# Tuning an antibody against an Acinetobacter ABM domain

The target was an ABM domain-containing protein from Acinetobacter, possibly just one domain of it. The antibody's site covered a helical stretch, the loop after it and neighbouring strands.

Target sequence: MVKLSGQLICESEQELNIVIKCLPEHIKLTRQEQGCVSFEVKQSQNPLIWDVHEVFENRQSFENHQRRISGSVWGIKTQHIQRLYEITLD

Starting antibody Fv: VH: QVQLVQSGAEVKKPGASVKVSCKASGYRSNYGNINWMRQAPGQGLEWMGWINIFFGFTTYADKFQGRVTFTLDTSISTAYMELSRLRSDDTAVYYCARPYGSPDDDNYDIIWGQGTLVTVSS VL: DVVMTQSPLSLPVTLGQPASISCRSSQSFVESDGYTLLHWYLQKPGQSPQLLIYEVSNRASGVPDRFSGSGSGTDFTLKISRVEAEDVGVYYCMQRVGNKTTFGQGTKLEIK

Backbone model:
């Protein structure tokens, strides 16, 4: 299992609006990926901060996910937004 | 000030390798892609591939697969492009590029490095 | 692979007159969320390319409003309402399809 947890940190209303606009399709596409066990992105009590929790079956499925999103609309439109992620293997 | 600064011009012989650096400054985000392009003299732009700066995953254009390698040194905010088994038709200006700002916002741009001339001649 | 075809390849224009550059993609591509990742660049003589238009019709930072983009499907257009001397250079369309990027051949704009 590969687990990713952490935060997506918006610094402005403009960044927040991009996340709100792009996130639904990103969630849909991610949950349809082979090897995606769970995928949650939830707005925290601070509206600019999003809590991220992802679980993938193995390293290969996680890498396939990251290659897809790096080239996706989500990856392109949110690439200026700070990530504080931690990855664990178990 | 947001910028990408590339290493200086290089002259190489056929069969050698070249490694071009691209140092980012002024970026707040630790995420995104750096794209590499080249432009032969008198020719158009050609995409070589990209690297994700957070995870280090790469995608290479088919033409360059097996000859090009992208790497990162995140401690100095620098990406590298290495092209091996150079031929005379690899003579080109090589560019890195990285988006800045928010899409759908007046401040969105794609920042290009100044270019690095690589000349391959015997 | 996607092929991007520009026309014309050479565009002589009188100062103050409009200019139009066409870009055709060999495949129609719209991301599942409705975005088309089609961009226009200008490369002025001796300079790195600079972004003019992103996602078909949005002006990049600092780009004058005399530049506009339009199109859908496979056909896209960059327009300059009144050409100025500083607009000289080579214009490229570029499309991102999946994880790959493709440039058009370029259109050289010159003042005649």
């Amino acid at each position: 299992m590969v687990k990713l947890s952490g935060q997506l940190i918006c610094e402005s209303e403009q960044e927040l609006n991009i996340v709100i606009k792009c996130l639904p399709e990103h969630i849909k596409l991610t949950r349809q990926e082979q090897g995606c066990v769970s995928f949650e992105v939830k707005q925290s009590q601070n509206p600019l901060i999003w809590d991220v929790h992802e679980v993938f079956e193995n390293r290969q499925s996680f890498e396939n996910h990251q290659r897809r999103i790096s080239g996706s609309v989500w990856g392109i439109k949110t690439q200026h937004i700070q990530r504080l992620y931690e990855i664990t293997l178990d | 000030q947001v910028q990408l600064v590339q290493s200086g011009a290089e002259v190489k012989k056929p069969g050698a390798s070249v490694k071009v650096s691209c140092k980012a400054s002024g970026y707040r985000s630790n995420y995104g892609n750096i794209n590499w392009m080249r432009q032969a003299p008198g020719q158009g732009l050609e995409w070589m591939g990209w690297i994700n700066i957070f995870f280090g995953f790469t995608t290479y254009a088919d033409k360059f697969q097996g000859r090009v390698t992208f790497t990162l040194d995140t401690s100095i905010s620098t990406a590298y492009m290495e092209l091996s088994r150079l031929r005379s038709d690899d003579t080109a200006v090589y560019y890195c590029a990285r988006p800045y700002g928010s899409p759908d916002d007046d401040n969105y741009d794609i920042i290009w490095g100044q270019g690095t001339l690589v000349t391959v001649s015997s | 692979d996607v092929v991007m075809t520009q026309s014309p390849l050479s565009l002589p224009v009188t100062l103050g007159q409009p200019a139009s550059i066409s870009c055709r993609s060999s495949q129609s591509f719209v991301e599942s969320d409705g975005y088309t990742l089609l961009h226009w660049y200008l490369q002025k003589p001796g300079q790195s390319p600079q972004l003019l238009i992103y996602e078909v019709s949005n002006r990049a930072s600092g780009v004058p409003d005399r530049f506009s983009g339009s199109g859908s499907g496979t056909d896209f257009t960059l327009k300059i309402s009144r050409v100025e001397a500083e607009d000289v250079g080579v214009y490229y369309c570029m499309q991102r399809v999946g994880n790959k990027t493709t440039f058009g051949q370029g259109t050289k704009l010159e003042i005649k």

Every structure and binding effect described here was predicted by computer, not measured. Antibody residues are marked HC (heavy chain) or LC (light chain) and numbered sequentially along each chain, while unmarked residues belong to the target. Each mutant was built on and compared with the incumbent, the best design so far.

## 1. HC p.Phe55Thr

HC Phe55, in CDR-H2, nestled against a largely hydrophobic patch formed by Leu4, Phe62, Gln66 and Ile87. Replacing it with threonine was expected to reduce affinity, so the starting design remained the incumbent.

Threonine reached only Phe62 and Gln66. Neighbouring HC Phe54 picked up Leu4 and Ile87, but apparently could not make up for the missing ring.

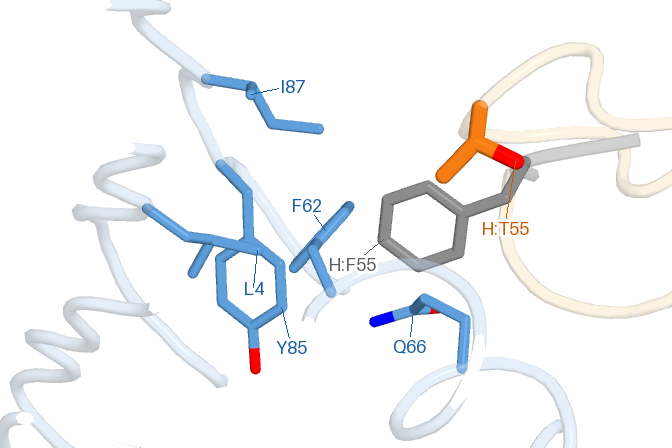
HC p.Phe55Thr, with the old side chain in gray, the new one in orange and target residues Leu4, Phe62, Gln66, Tyr85 and Ile87 in blue. Only one of the repeated predictions is pictured each time, with dashes for its possible hydrogen bonds; the text counts only contacts that most of the models share.

## 2. LC p.Asp33Arg

In CDR-L1, LC Asp33 lay against Glu25 and Val73. Reversing its charge left predicted affinity about the same, and the mutation was not kept.

Arginine stayed against Glu25 and hydrogen-bonded to the Lys21 backbone. It formed no salt bridge with the glutamate, which may be why the opposite charge brought no benefit.

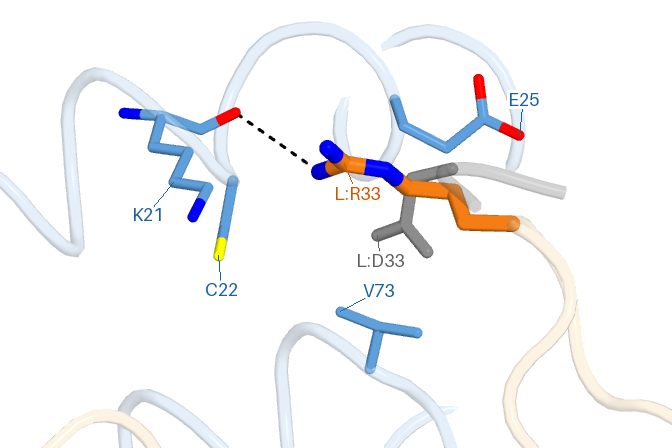
LC p.Asp33Arg beside Lys21, Glu25 and Val73.

## 3. LC p.Asn99Asp

LC Asn99, in CDR-L3, only grazed Gly71. Aspartate here was expected to enhance affinity, and this mutant became the incumbent.

The new carboxylate formed a salt bridge with Arg67, while HC Trp50 shifted its packing from Ser70 to that same arginine. Aspartate adds charge with almost no change in size, so the ion pair was the likeliest source of the gain.

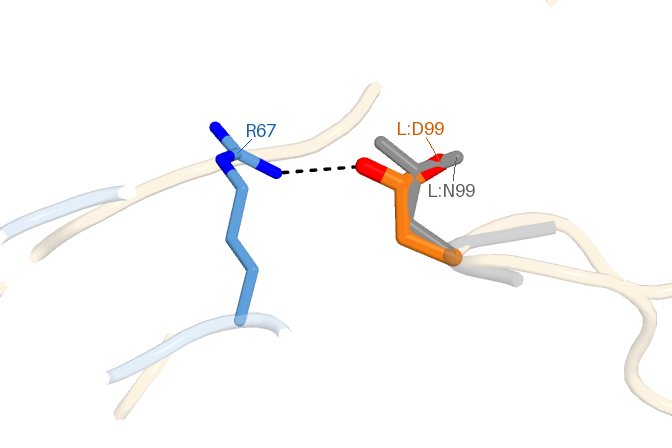
LC p.Asn99Asp near Arg67, with the old binder laid onto the new pose.

## 4. LC p.Glu31Asp

In the new incumbent, LC Glu31 of CDR-L1 just brushed Gly71. Shortening it by one carbon was expected to reduce affinity, and glutamate stayed.

Aspartate made only faint contact with Gly71, Ser72 and Val73. Nearby, LC Asp33 ended up close to the like-charged Glu25, and LC Tyr35 came off Ser72, so the cost may have been indirect.

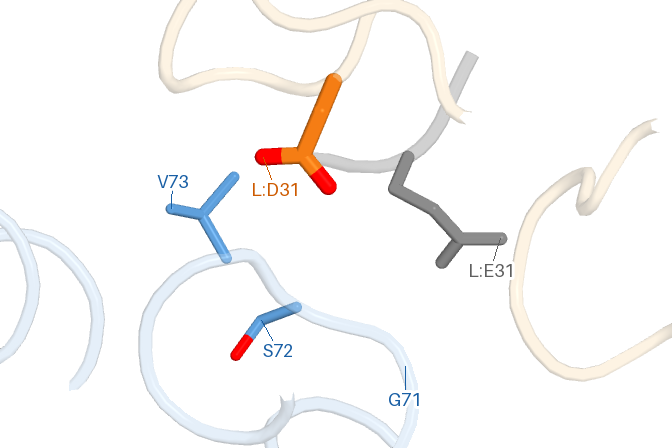
LC p.Glu31Asp with Gly71, Ser72 and Val73.

## 5. HC p.Phe57Ile

HC Phe57, in CDR-H2, rested on the helical residues Phe62, Glu63 and Gln66. The isoleucine mutant was expected to enhance affinity and took over as incumbent, carrying LC Asp99 with it.

Isoleucine held on to Glu63 and Gln66 but gave up Phe62. A compact branched side chain may have sat more comfortably on this helix, though the contacts alone did not explain the gain.

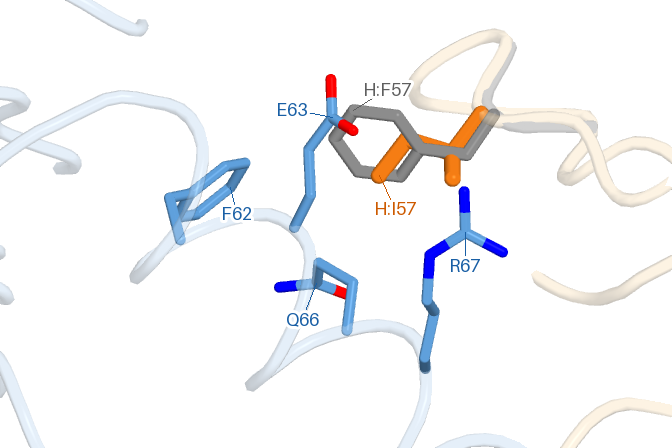
HC p.Phe57Ile against Phe62, Glu63, Gln66 and Arg67.

## 6. HC p.Phe55Trp + LC p.Ser32Thr

HC Phe55 still covered its hydrophobic patch, while LC Ser32 in CDR-L1 skimmed Leu29 and Arg68. Together, these mutations were expected to reduce affinity, and both were dropped.

Tryptophan kept the whole patch, reached Tyr85 and hydrogen-bonded to Gln66, while threonine lightly touched Leu29. The larger ring may have fitted less well despite its extra contacts. However, CDR-L1 also lost some packing, so neither mutation could be blamed alone.

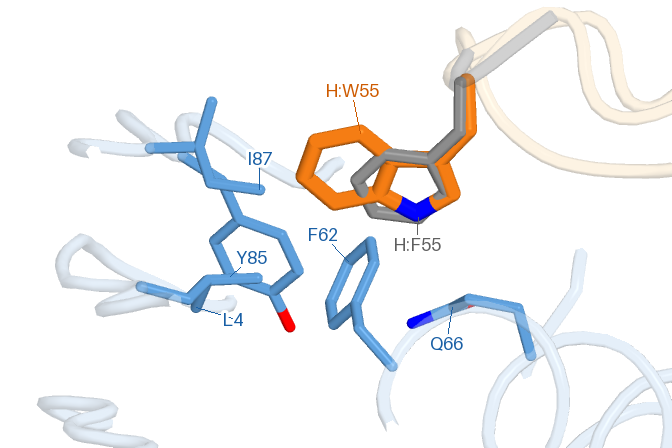
HC p.Phe55Trp among Leu4, Phe62, Gln66, Tyr85 and Ile87.

## 7. LC p.Arg96Leu

From CDR-L3, LC Arg96 hydrogen-bonded to Ser70 and the Arg67 backbone. No real change in affinity was expected from leucine, and the incumbent stood.

Leucine had no lasting contact with the target, but HC Trp50 regained Ser70. Such adjustments may have offset the lost hydrogen bonds.

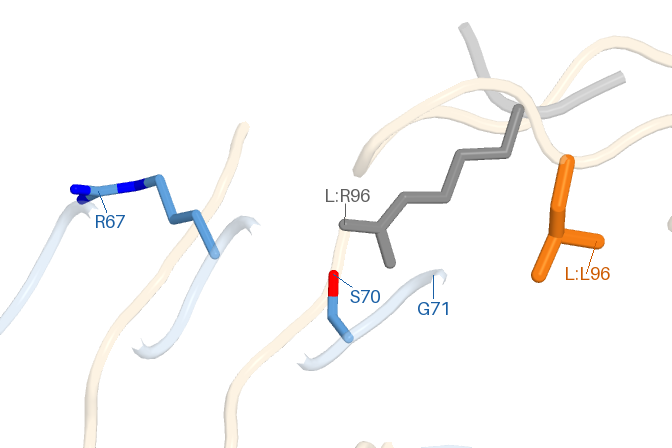
LC p.Arg96Leu near Arg67, Ser70 and Gly71.

## 8. LC p.Arg96Ile

The same arginine, with its bonds to Arg67 and Ser70, was next exchanged for isoleucine. Predicted affinity held roughly level, so arginine remained.

Isoleucine scarcely reached Gly71, and HC Trp50 again settled on Ser70. Both replacements suggested that the arginine's hydrogen bonds had little net value, as often happens when water can supply alternatives.

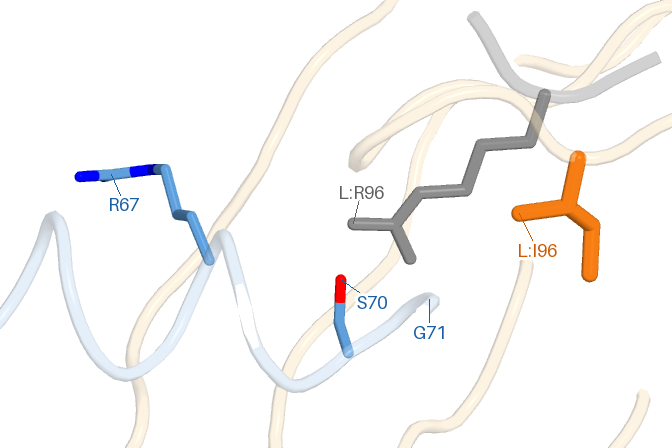
LC p.Arg96Ile near Arg67, Ser70 and Gly71.

## 9. HC p.Arg28Met

HC Arg28, in CDR-H1, formed salt bridges with Glu11 and Glu15 and a hydrogen bond to the His80 backbone. Methionine was expected to reduce affinity and was not adopted.

Long but uncharged, it found no stable partner on the target. Losing the positive charge beside two glutamates was the probable cost.

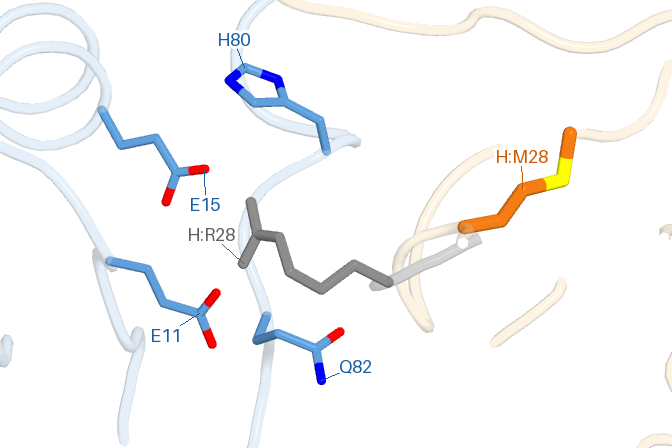
HC p.Arg28Met with Glu11, Glu15, His80 and Gln82.

## 10. HC p.Phe55Asn

This mutation put a small amide where HC Phe55 had covered Leu4, Phe62, Gln66 and Ile87. It was expected to reduce affinity sharply, and phenylalanine stayed.

Asparagine hydrogen-bonded to Gln66 and Ser70 but lost all of the ring's packing. The polar bonds seemed a poor trade for buried hydrophobic surface.

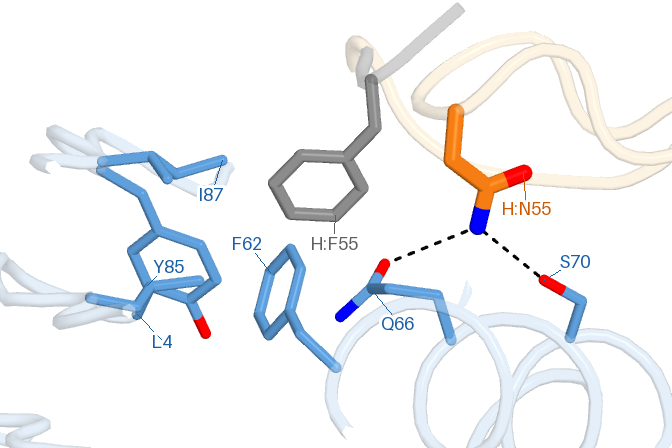
HC p.Phe55Asn with Leu4, Phe62, Gln66, Ser70 and Ile87.

## 11. HC p.Arg28Lys

HC Arg28, the partner of Glu11 and Glu15, became lysine. Affinity was expected to be essentially unchanged, leaving the incumbent in place.

Lysine made only glancing contact with Glu11 and Gln82, and the HC Asn30 backbone gained a hydrogen bond to Gln82. Set beside methionine, this suggested that a positive charge near the glutamates mattered more than specific salt bridges.

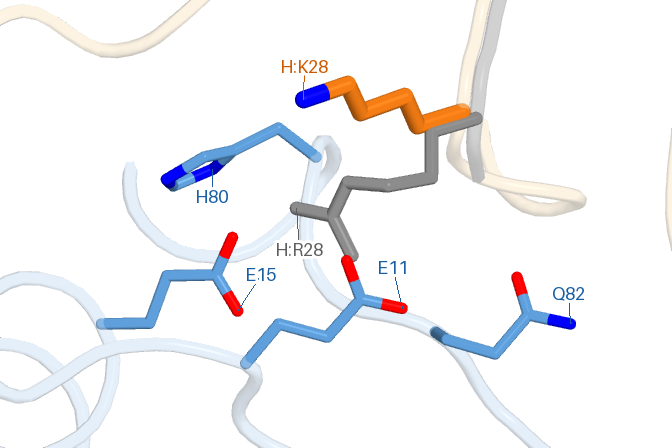
HC p.Arg28Lys with Glu11, Glu15, His80 and Gln82.

## 12. HC p.Phe54Ile + LC p.Phe29Tyr

HC Phe54 in CDR-H2 leaned on Tyr85, whereas LC Phe29 in CDR-L1 had no consistent target contact. The pair was expected to enhance affinity, and both mutations joined the incumbent.

Isoleucine lay along the strand at Arg83 and Tyr85, while the new tyrosine stayed off the target. Elsewhere, HC Asn33 gained a hydrogen bond to Ser70, as did HC Asp105 to His80. A closer fit to the strand was plausible, but so was an indirect effect of the tyrosine, and neither mutation was tested alone.

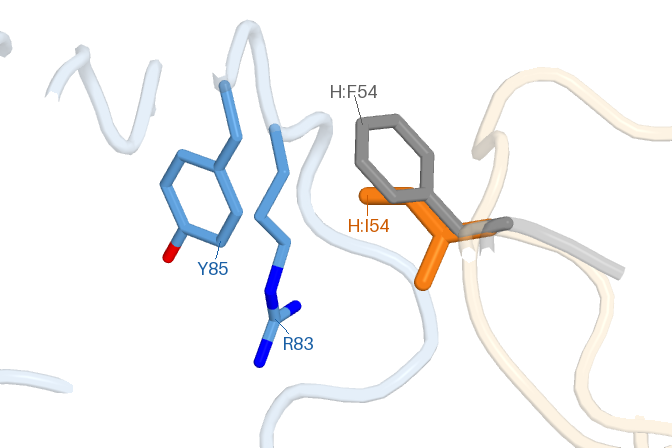
HC p.Phe54Ile beside Arg83 and Tyr85.

## 13. LC p.Tyr35Asn

LC Tyr35, in CDR-L1, spread across Ser72, Val73 and Ile76. Asparagine made little difference to expected affinity and was not carried forward.

It retained only Val73, while HC Ile57 gained contact with Arg67 and LC Ser32 with Arg68. Either these compensated or the ring had contributed little.

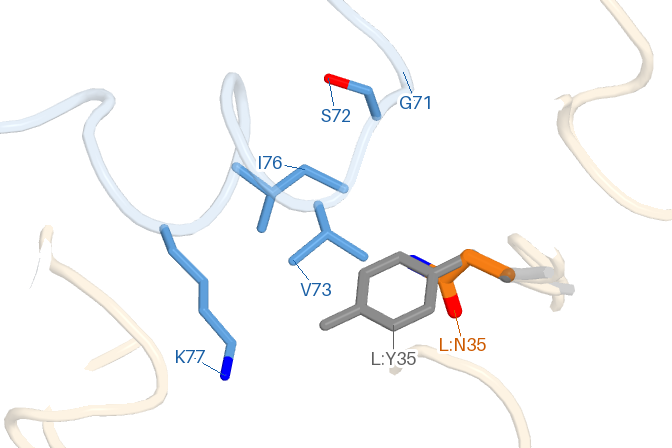
LC p.Tyr35Asn with Ser72, Val73, Ile76 and Lys77.

## 14. HC p.Trp50Ile + HC p.Pro99Ala

HC Trp50 in CDR-H2 lay against Arg67, and HC Pro99 in CDR-H3 only just met Gln79. The double mutant roughly matched the incumbent in predicted affinity and did not replace it.

Isoleucine made no sustained contact, and alanine still grazed Gln79. HC Ile57 now touched Arg67, perhaps standing in for the tryptophan. HC Ile54 lost its strand contacts without an evident net penalty.

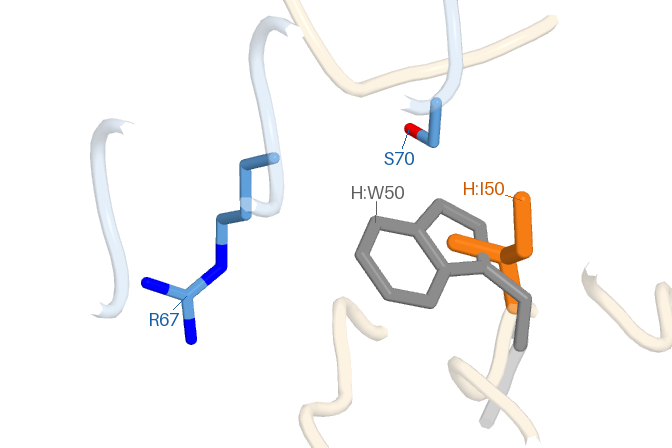
HC p.Trp50Ile near Arg67 and Ser70.

## 15. HC p.Phe55Glu

Here an acidic side chain replaced the HC Phe55 ring on Leu4, Phe62, Gln66 and Ile87. A large reduction in affinity was expected, and the incumbent held.

Glutamate still touched all but Leu4. The likely trouble was its charge, since pulling a carboxylate out of water onto a hydrophobic patch is costly without a positive partner.

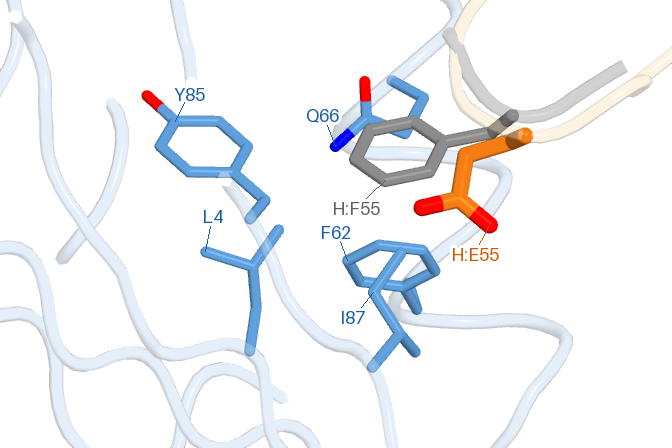
HC p.Phe55Glu among Leu4, Phe62, Gln66, Tyr85 and Ile87.

## The final design

Mutant 12 was the best overall, carrying HC p.Phe54Ile + HC p.Phe57Ile + LC p.Phe29Tyr + LC p.Asn99Asp. Together, these were expected to enhance affinity greatly over the start.

Final sequence: VH: QVQLVQSGAEVKKPGASVKVSCKASGYRSNYGNINWMRQAPGQGLEWMGWINIIFGITTYADKFQGRVTFTLDTSISTAYMELSRLRSDDTAVYYCARPYGSPDDDNYDIIWGQGTLVTVSS VL: DVVMTQSPLSLPVTLGQPASISCRSSQSYVESDGYTLLHWYLQKPGQSPQLLIYEVSNRASGVPDRFSGSGSGTDFTLKISRVEAEDVGVYYCMQRVGDKTTFGQGTKLEIK

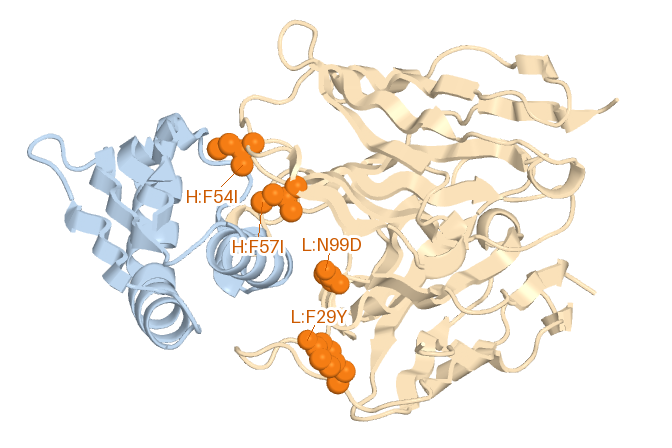
The final complex, with the target in pale blue, the binder in pale orange and side chains that differ from the start as orange spheres.

## What this target wanted

Above all, the predictions favored phenylalanine at HC 55, covering Leu4, Phe62, Gln66 and Ile87. They also favored two charge matches: arginine or lysine at HC 28 near Glu11 and Glu15, and aspartate at LC 99 facing Arg67. Isoleucine was preferred to phenylalanine at HC 57, and also at HC 54 when paired with LC Tyr29.

LC 33, LC 35 and LC 96 tolerated the substitutions tried, as did HC 50 and HC 99 together, so a visible contact was not always an important one. The predictions argued against making HC 28 neutral, shortening LC Glu31, combining HC Trp55 with LC Thr32 and, most strongly, placing a polar or acidic side chain at HC 55.